# Antibody Fv variants against a Mycena Y3-like protein

Target, a glycan binding protein Y3-like domain-containing protein from Mycena: MFQNLISLLTVAVLATMANAEGCYNGGNTNASPCYYQFSEDFCSDVVYGTRSECHVLDSKTRCDFSVTGPSGNPAYSDCVYAMAQLNYFCSETGGLKTVNGYQYKLDPNDGGSC

Starting Fv, heavy chain (HC) and light chain (LC): VH: QVQLQESGPGLVKPSETLSLTCTVSGFSVDGRPWHWVRQAPGKGLEWLGVIQYLVGPIYNTPFTSRLTISVDTSKNQFSLKLSSVTAADTAVYYCARFDVRSGMHWGQGTLVTVSS VL: EIVLTQSPDFQSVTPKEKVTITCRASQSVSKYLHWYQQKPDQSPKLLIKHASESVSGIPSRFSGSGSGTDFTLTINSLEAEDAATYYCQQNYNQFTTFGQGTKLEIK

The modelled site was mostly helical. One stretch carried Tyr35, Tyr36 and Gln37, followed by the acidic Glu40, Asp41 and Asp45. Another carried Ala84, Gln85, Asn87 and Tyr88, and a strand added Leu57 and Asp58.

Binder residues are marked HC or LC, and unmarked residues belong to the target. Numbering is sequential along each chain and follows no antibody scheme. Every structure and binding outcome here was computed, and nothing was measured. Each trial began from the best design so far, and mutations were carried forward only where stated.

## The heavy-chain loops and the helix around target Glu40

Trial 1 made HC P33F in CDR-H1. The starting design could not be placed reliably on the target, so the proline had no assignable contacts. The binder bearing P33F was predicted to engage the target more tightly than the start did, and the mutation was kept. HC Phe33 lay against Tyr36 and Glu40, where its ring probably supplied a docking surface that proline lacked.

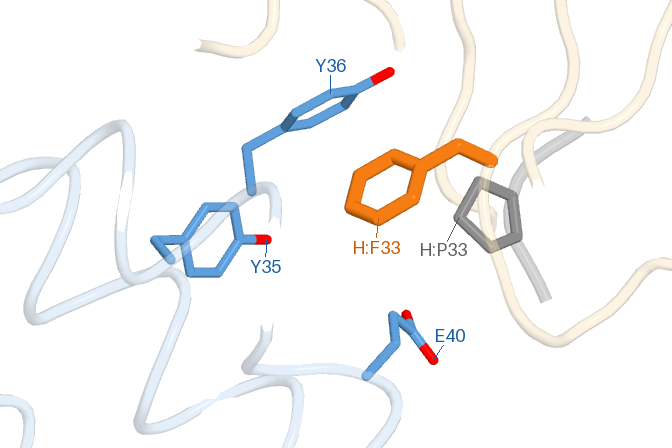
HC P33F with target Tyr35, Tyr36 and Glu40; close-ups show the old side chain in gray, the new one in orange and target residues in blue. Here and below, any dashes link polar atoms that lie close in one sampled model; the text counts only contacts that most of the models share.

Trial 2 made HC V100G in CDR-H3, removing a valine that rested on Gln37. With V100G, the binder was expected to bind more tightly, and the glycine was carried forward. It only grazed Gln37, while LC Ser30 gained a hydrogen bond to Asp58. Losing the branched side chain may have let the Fv settle more comfortably.

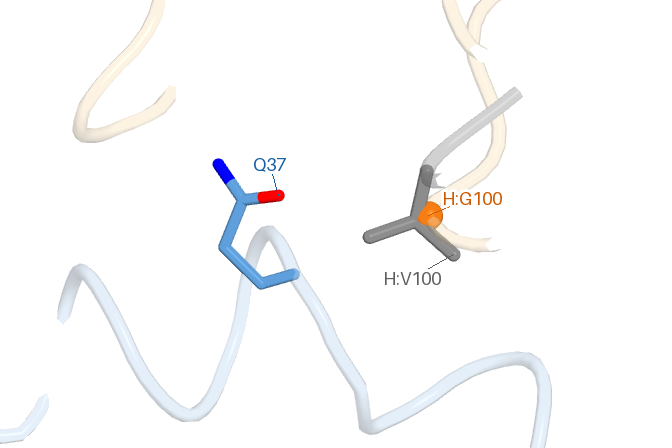
HC V100G with target Gln37, the old binder overlaid on the new pose.

Trial 3 made HC Y59L in CDR-H2, where the tyrosine had no consistent contact with the target. The computed call for Y59L was that binding stayed flat. Leucine found no lasting partner either, so the position presumably contributed little to the interface.

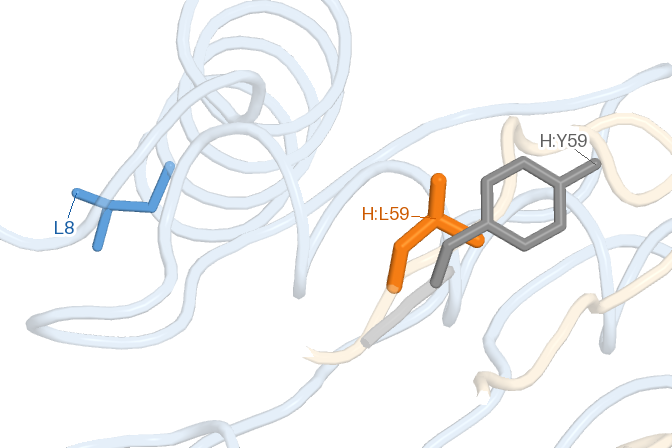
HC Y59L with target Leu8.

Trial 4 paired HC R32Y in CDR-H1 with LC F95Y in CDR-L3. The arginine had held Glu40 through packing, a salt bridge and a backbone hydrogen bond, while the phenylalanine had no regular partner. In predicted binding, the pair left the binder on par with the best design so far. HC Tyr32 kept the packing and backbone bond, and LC Tyr95 stayed unengaged. The salt bridge disappeared, as did hydrogen bonds from HC Gln52 to Tyr35 and Glu40, suggesting that these were dispensable in this pose.

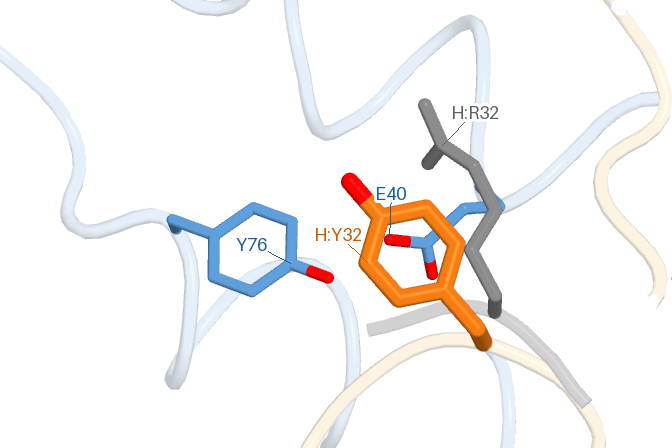
HC R32Y with target Glu40 and Tyr76.

Trial 5 made HC R101K in CDR-H3, where arginine lay against Asp41 and formed a salt bridge with it. The binder bearing R101K was modelled as engaging the target about as tightly as the best design so far. Lysine still touched Asp41 but made no salt bridge, and LC Ser30 lost its hydrogen bond to Asp58. The contacts did not explain why these losses cost so little.

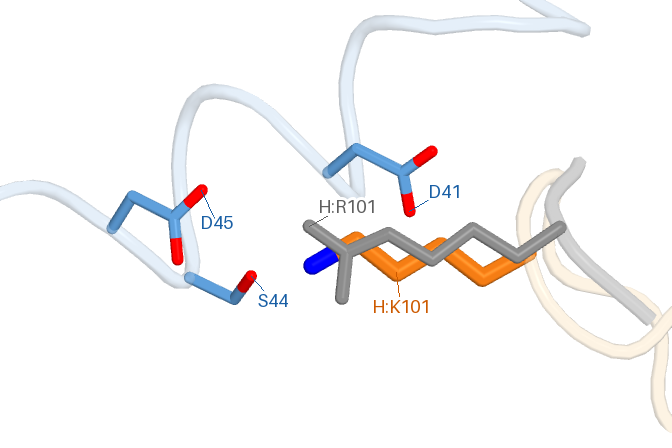
HC R101K with target Asp41, Ser44 and Asp45.

## CDR-L1 and CDR-H2

Trial 6 made LC Y32R in CDR-L1. The tyrosine had packed against Gln37 and Leu57 and hydrogen-bonded to the Leu57 backbone. With Y32R, the binder was expected to bind far less tightly. No reliable pose remained. A flexible, charged side chain was probably a poor substitute for a ring spanning helix and strand.

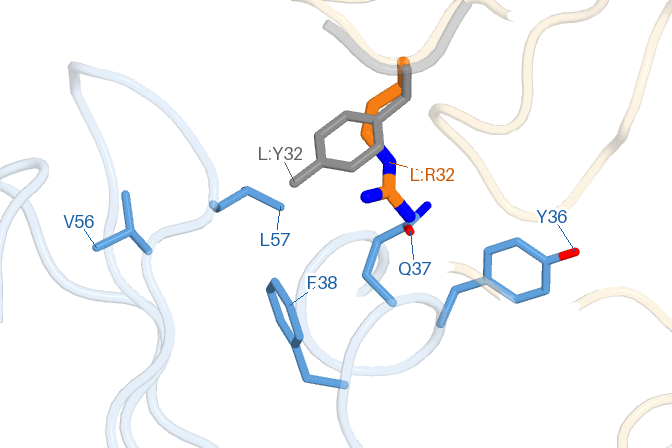
LC Y32R overlaid on the earlier design's pose, with target Tyr36, Gln37, Phe38, Val56 and Leu57.

Trial 7 combined HC L54G and HC G56P in CDR-H2. The leucine had leaned on Ser77, and the glycine had no stable contact. The computed call was that binding went sharply up, and both mutations were kept. The pose shifted: HC Gly54 made a backbone hydrogen bond to Gln85, and HC Val55 and HC Pro56 settled against Tyr88. LC Tyr92 reached Leu57 and LC Asn93 reached Pro33, while HC Gln52 lost its bond to Glu40 and LC Ser30 loosened from Asp58. Glycine permits unusual backbone angles and proline restricts them, so together they may have reshaped the loop to fit. Neither was tried alone.

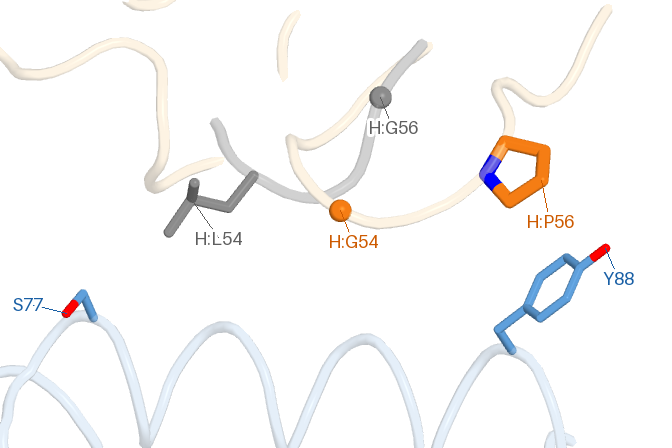
HC L54G and HC G56P with target Ser77 and Tyr88.

## Around target Tyr36, Asp41 and Leu57

Trial 8 combined HC F98K in CDR-H3 with LC Q94E in CDR-L3. Both old residues had packed against Tyr36, and the glutamine also touched Tyr35 and hydrogen-bonded to Asn87. In predicted binding, the pair made the binder far inferior to the best design so far. The variant could not be docked with confidence. Burying charge beside Tyr36 was a likely cause, though either mutation could have been responsible.

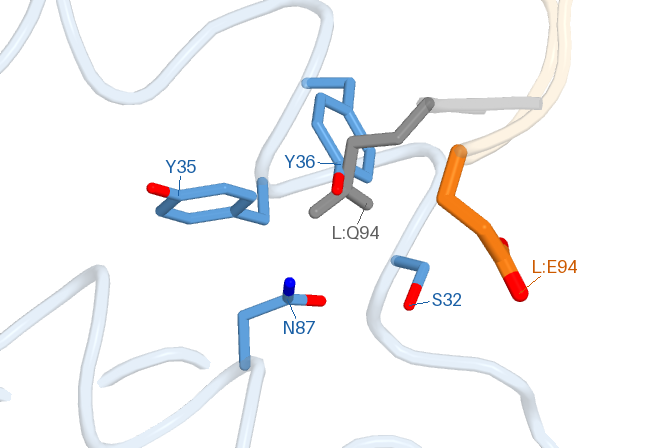
LC Q94E with target Ser32, Tyr35, Tyr36 and Asn87.

Trial 9 made HC F33W and HC R101H. The phenylalanine had rested on Tyr35 and Tyr36, and the arginine by then formed salt bridges with Asp41 and Asp45. The binder bearing both was predicted to engage the target much less tightly than the best design so far. HC Trp33 touched both tyrosines and Glu40 and hydrogen-bonded to Tyr35, but HC His101 scarcely reached Asp41. The lost charge pairing, the bulkier ring or both may have been at fault.

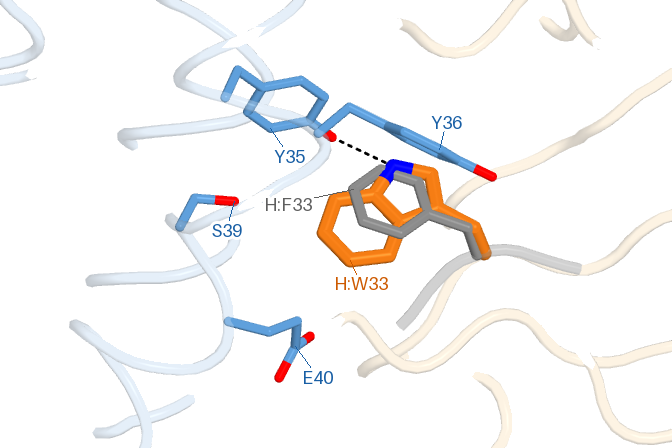
HC F33W with target Tyr35, Tyr36, Ser39 and Glu40.

Trial 10 made LC Y92N in CDR-L3, replacing a tyrosine that lay against Pro33 and Leu57. With Y92N, the binder was expected to bind far more weakly. It had no dependable pose, probably because asparagine was too small and polar to cover those nonpolar side chains.

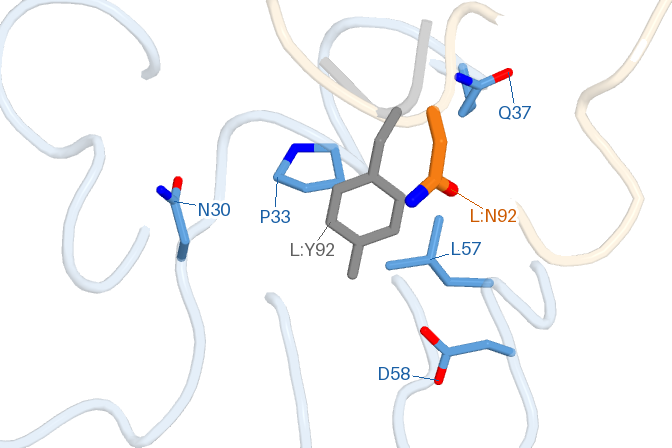
LC Y92N with target Asn30, Pro33, Gln37, Leu57 and Asp58.

Trial 11 made HC F33M, changing only the ring that met Tyr35 and Tyr36. The computed call for F33M was that binding went down. Methionine touched both tyrosines, HC Gly31 gained a backbone hydrogen bond to Tyr76, and LC Gln94 came away from Tyr35. A flexible chain probably matched this aromatic surface less well than a flat ring.

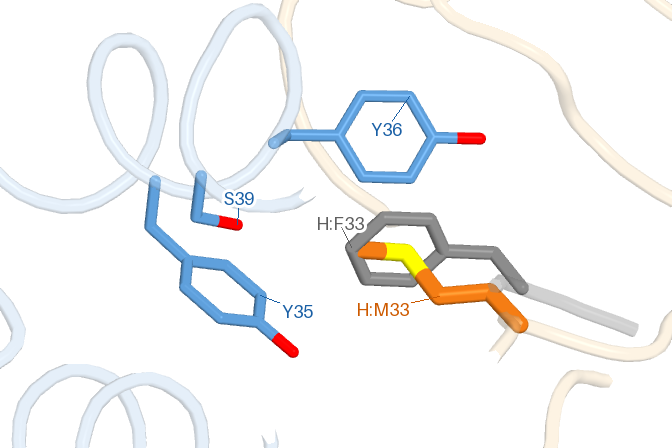
HC F33M with target Tyr35, Tyr36 and Ser39.

Trial 12 made LC S30D in CDR-L1, where serine only brushed Leu57 and Asp58. In modelled binding, S30D left the binder level with the best design so far. The aspartate sat against Asp58 despite their like charges, perhaps because water screened them at the edge of the site.

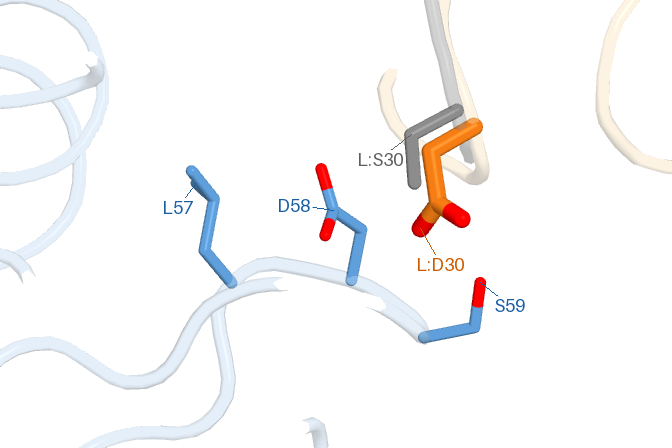
LC S30D with target Leu57, Asp58 and Ser59.

Trial 13 combined HC Q52F in CDR-H2 with HC R101K. The glutamine had lightly touched Tyr35 and Ala84, and the arginine had paired with Asp41 and Asp45. The binder bearing both was predicted to engage the target less tightly than the best design so far. HC Phe52 packed against Tyr35 while LC Gln94 lost that contact, and HC Lys101 bridged only to Asp41. HC Gly31 and HC Arg32 gained contacts with Tyr76, and HC Arg97 paired with Glu40. Lysine's neutral result in trial 5 cast suspicion on Q52F, but that trial predated the Asp45 salt bridge, so the cause stayed open.

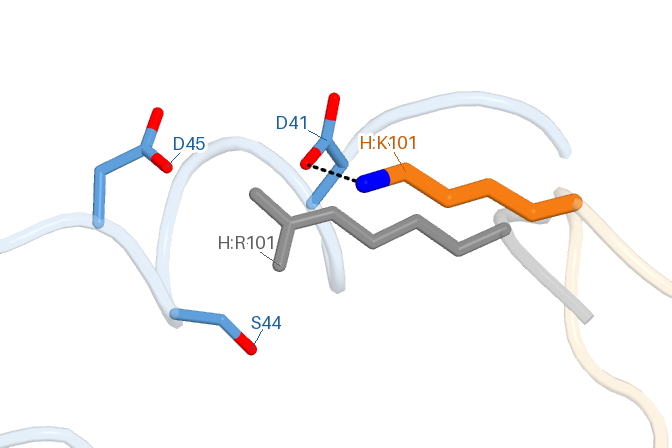
HC R101K with target Asp41, Ser44 and Asp45.

Trial 14 made LC Y32V, at the tyrosine spanning Gln37 and Leu57. With Y32V, the binder was expected to bind much less tightly. Valine reached only Gln37. LC Ser30 took over the bond to the Leu57 backbone, but HC His35, HC Phe98 and LC Asn91 all lost contacts with Tyr36. Together with Y32R, this suggested that the tyrosine helped seat both chains.

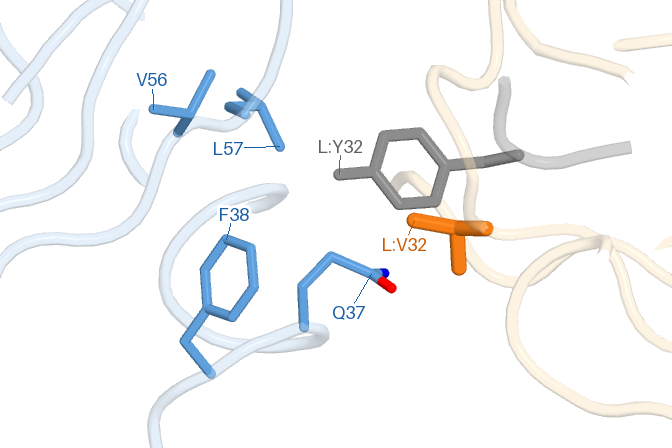
LC Y32V with target Gln37, Phe38, Val56 and Leu57.

Trial 15 made HC F98Y, adding a hydroxyl to a ring that rested on Tyr36. The computed call for F98Y was that binding stayed flat. The ring kept its contact and gained a hydrogen bond to Gln37, which may only have repaid the cost of stripping water from the hydroxyl.

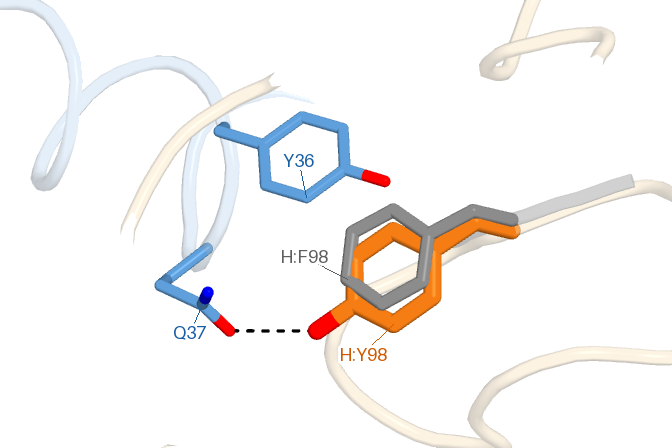
HC F98Y with target Tyr36 and Gln37.

Trial 16 made HC F33L, again at the ring against Tyr35 and Tyr36. In predicted binding, F33L made the binder far inferior to the best design so far. Leucine met only Tyr36, which lost its contacts with HC His35, HC Phe98 and LC Asn91, and HC Asp99 came close to the like-charged Glu40. The short, branched side chain seemed to support the surrounding packing less well than either phenylalanine or methionine.

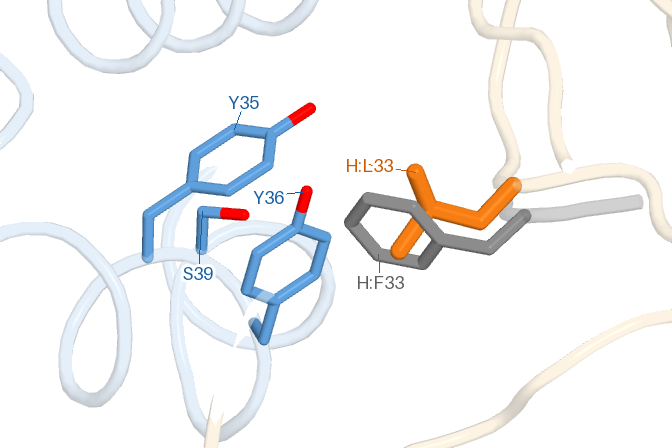
HC F33L with target Tyr35, Tyr36 and Ser39.

## The surface from target Val80 to Asn87

Trial 17 made HC D30E in CDR-H1, where aspartate just grazed Val80. The binder bearing D30E was predicted to engage the target more tightly than the best design so far, and the mutation was kept. Glutamate also made only a glancing contact with Val80. Elsewhere, HC Gln52 gained a hydrogen bond to Asn87, while HC Phe33 and LC Gln94 drew away from Tyr35. The local contacts did not explain the gain, which may have been indirect.

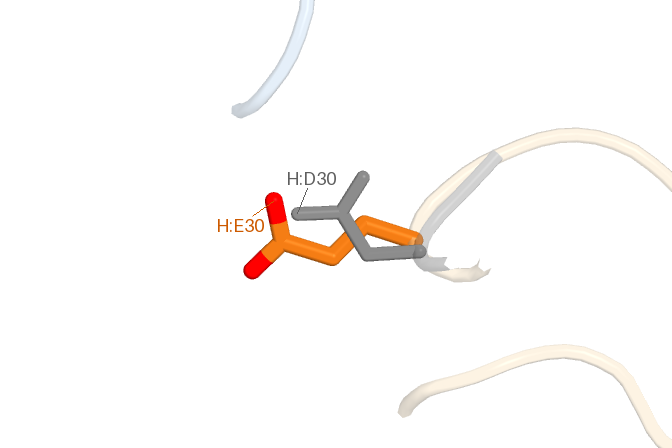
HC D30E, with no target residue near enough to draw.

Trial 18 combined HC Q52L and LC Q94N. Both glutamines had hydrogen-bonded to Asn87, with the first resting on Ala84 and the second on Tyr36. With this pair, the binder was expected to bind far less tightly. HC Leu52 retained only Ala84, LC Asn94 hardly reached Ser32, Tyr36 or Asn87, and HC Asp99 came off Glu40. Losing the bonds to Asn87 probably mattered, although the two mutations could not be separated.

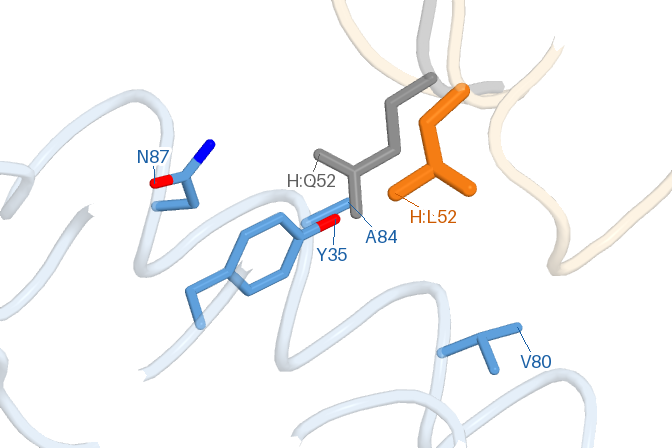
HC Q52L with target Tyr35, Val80, Ala84 and Asn87.

## The whole interface

The top-ranked variant carried HC D30E, P33F, L54G, G56P and V100G with an unchanged LC. Its interface was modelled with confidence, and its predicted binding was far better than that of the start.

Final sequences: VH: QVQLQESGPGLVKPSETLSLTCTVSGFSVEGRFWHWVRQAPGKGLEWLGVIQYGVPPIYNTPFTSRLTISVDTSKNQFSLKLSSVTAADTAVYYCARFDGRSGMHWGQGTLVTVSS VL: EIVLTQSPDFQSVTPKEKVTITCRASQSVSKYLHWYQQKPDQSPKLLIKHASESVSGIPSRFSGSGSGTDFTLTINSLEAEDAATYYCQQNYNQFTTFGQGTKLEIK

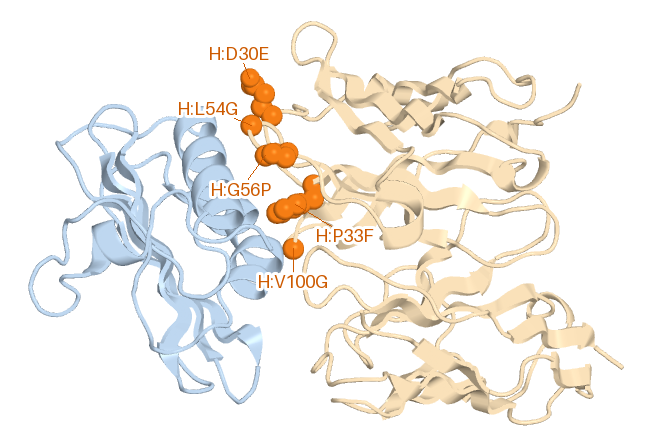
The final complex, with the target in pale blue, the binder in pale orange and side chains that differ from the start as orange spheres.

The predictions favored aromatic packing around target Tyr36. Phenylalanine was the best residue tried at HC 33, and phenylalanine or tyrosine served at HC 98, supported by HC His35, LC Asn91 and LC Gln94. They also favored tyrosines at LC 32 and LC 92, linking target Leu57 to Gln37 and Pro33, respectively. In CDR-H2, the preferred loop had Gly-Val-Pro at HC 54 to 56, against target Gln85 and Tyr88.

The favored polar contacts came from glutamines at HC 52 and LC 94 reaching target Asn87, and arginine at HC 101 facing target Asp41 and Asp45, although that evidence rested on paired mutations. Glycine was preferred over valine at HC 100, and glutamate over aspartate at HC 30. HC 32, HC 59, LC 30 and LC 95 tolerated the substitutions tried.

The predictions argued against aliphatic replacements at HC 33 and against removing the rings at LC 32 or LC 92. More tentatively, they also disfavored placing charge beside target Tyr36 and giving up the hydrogen bonds to target Asn87.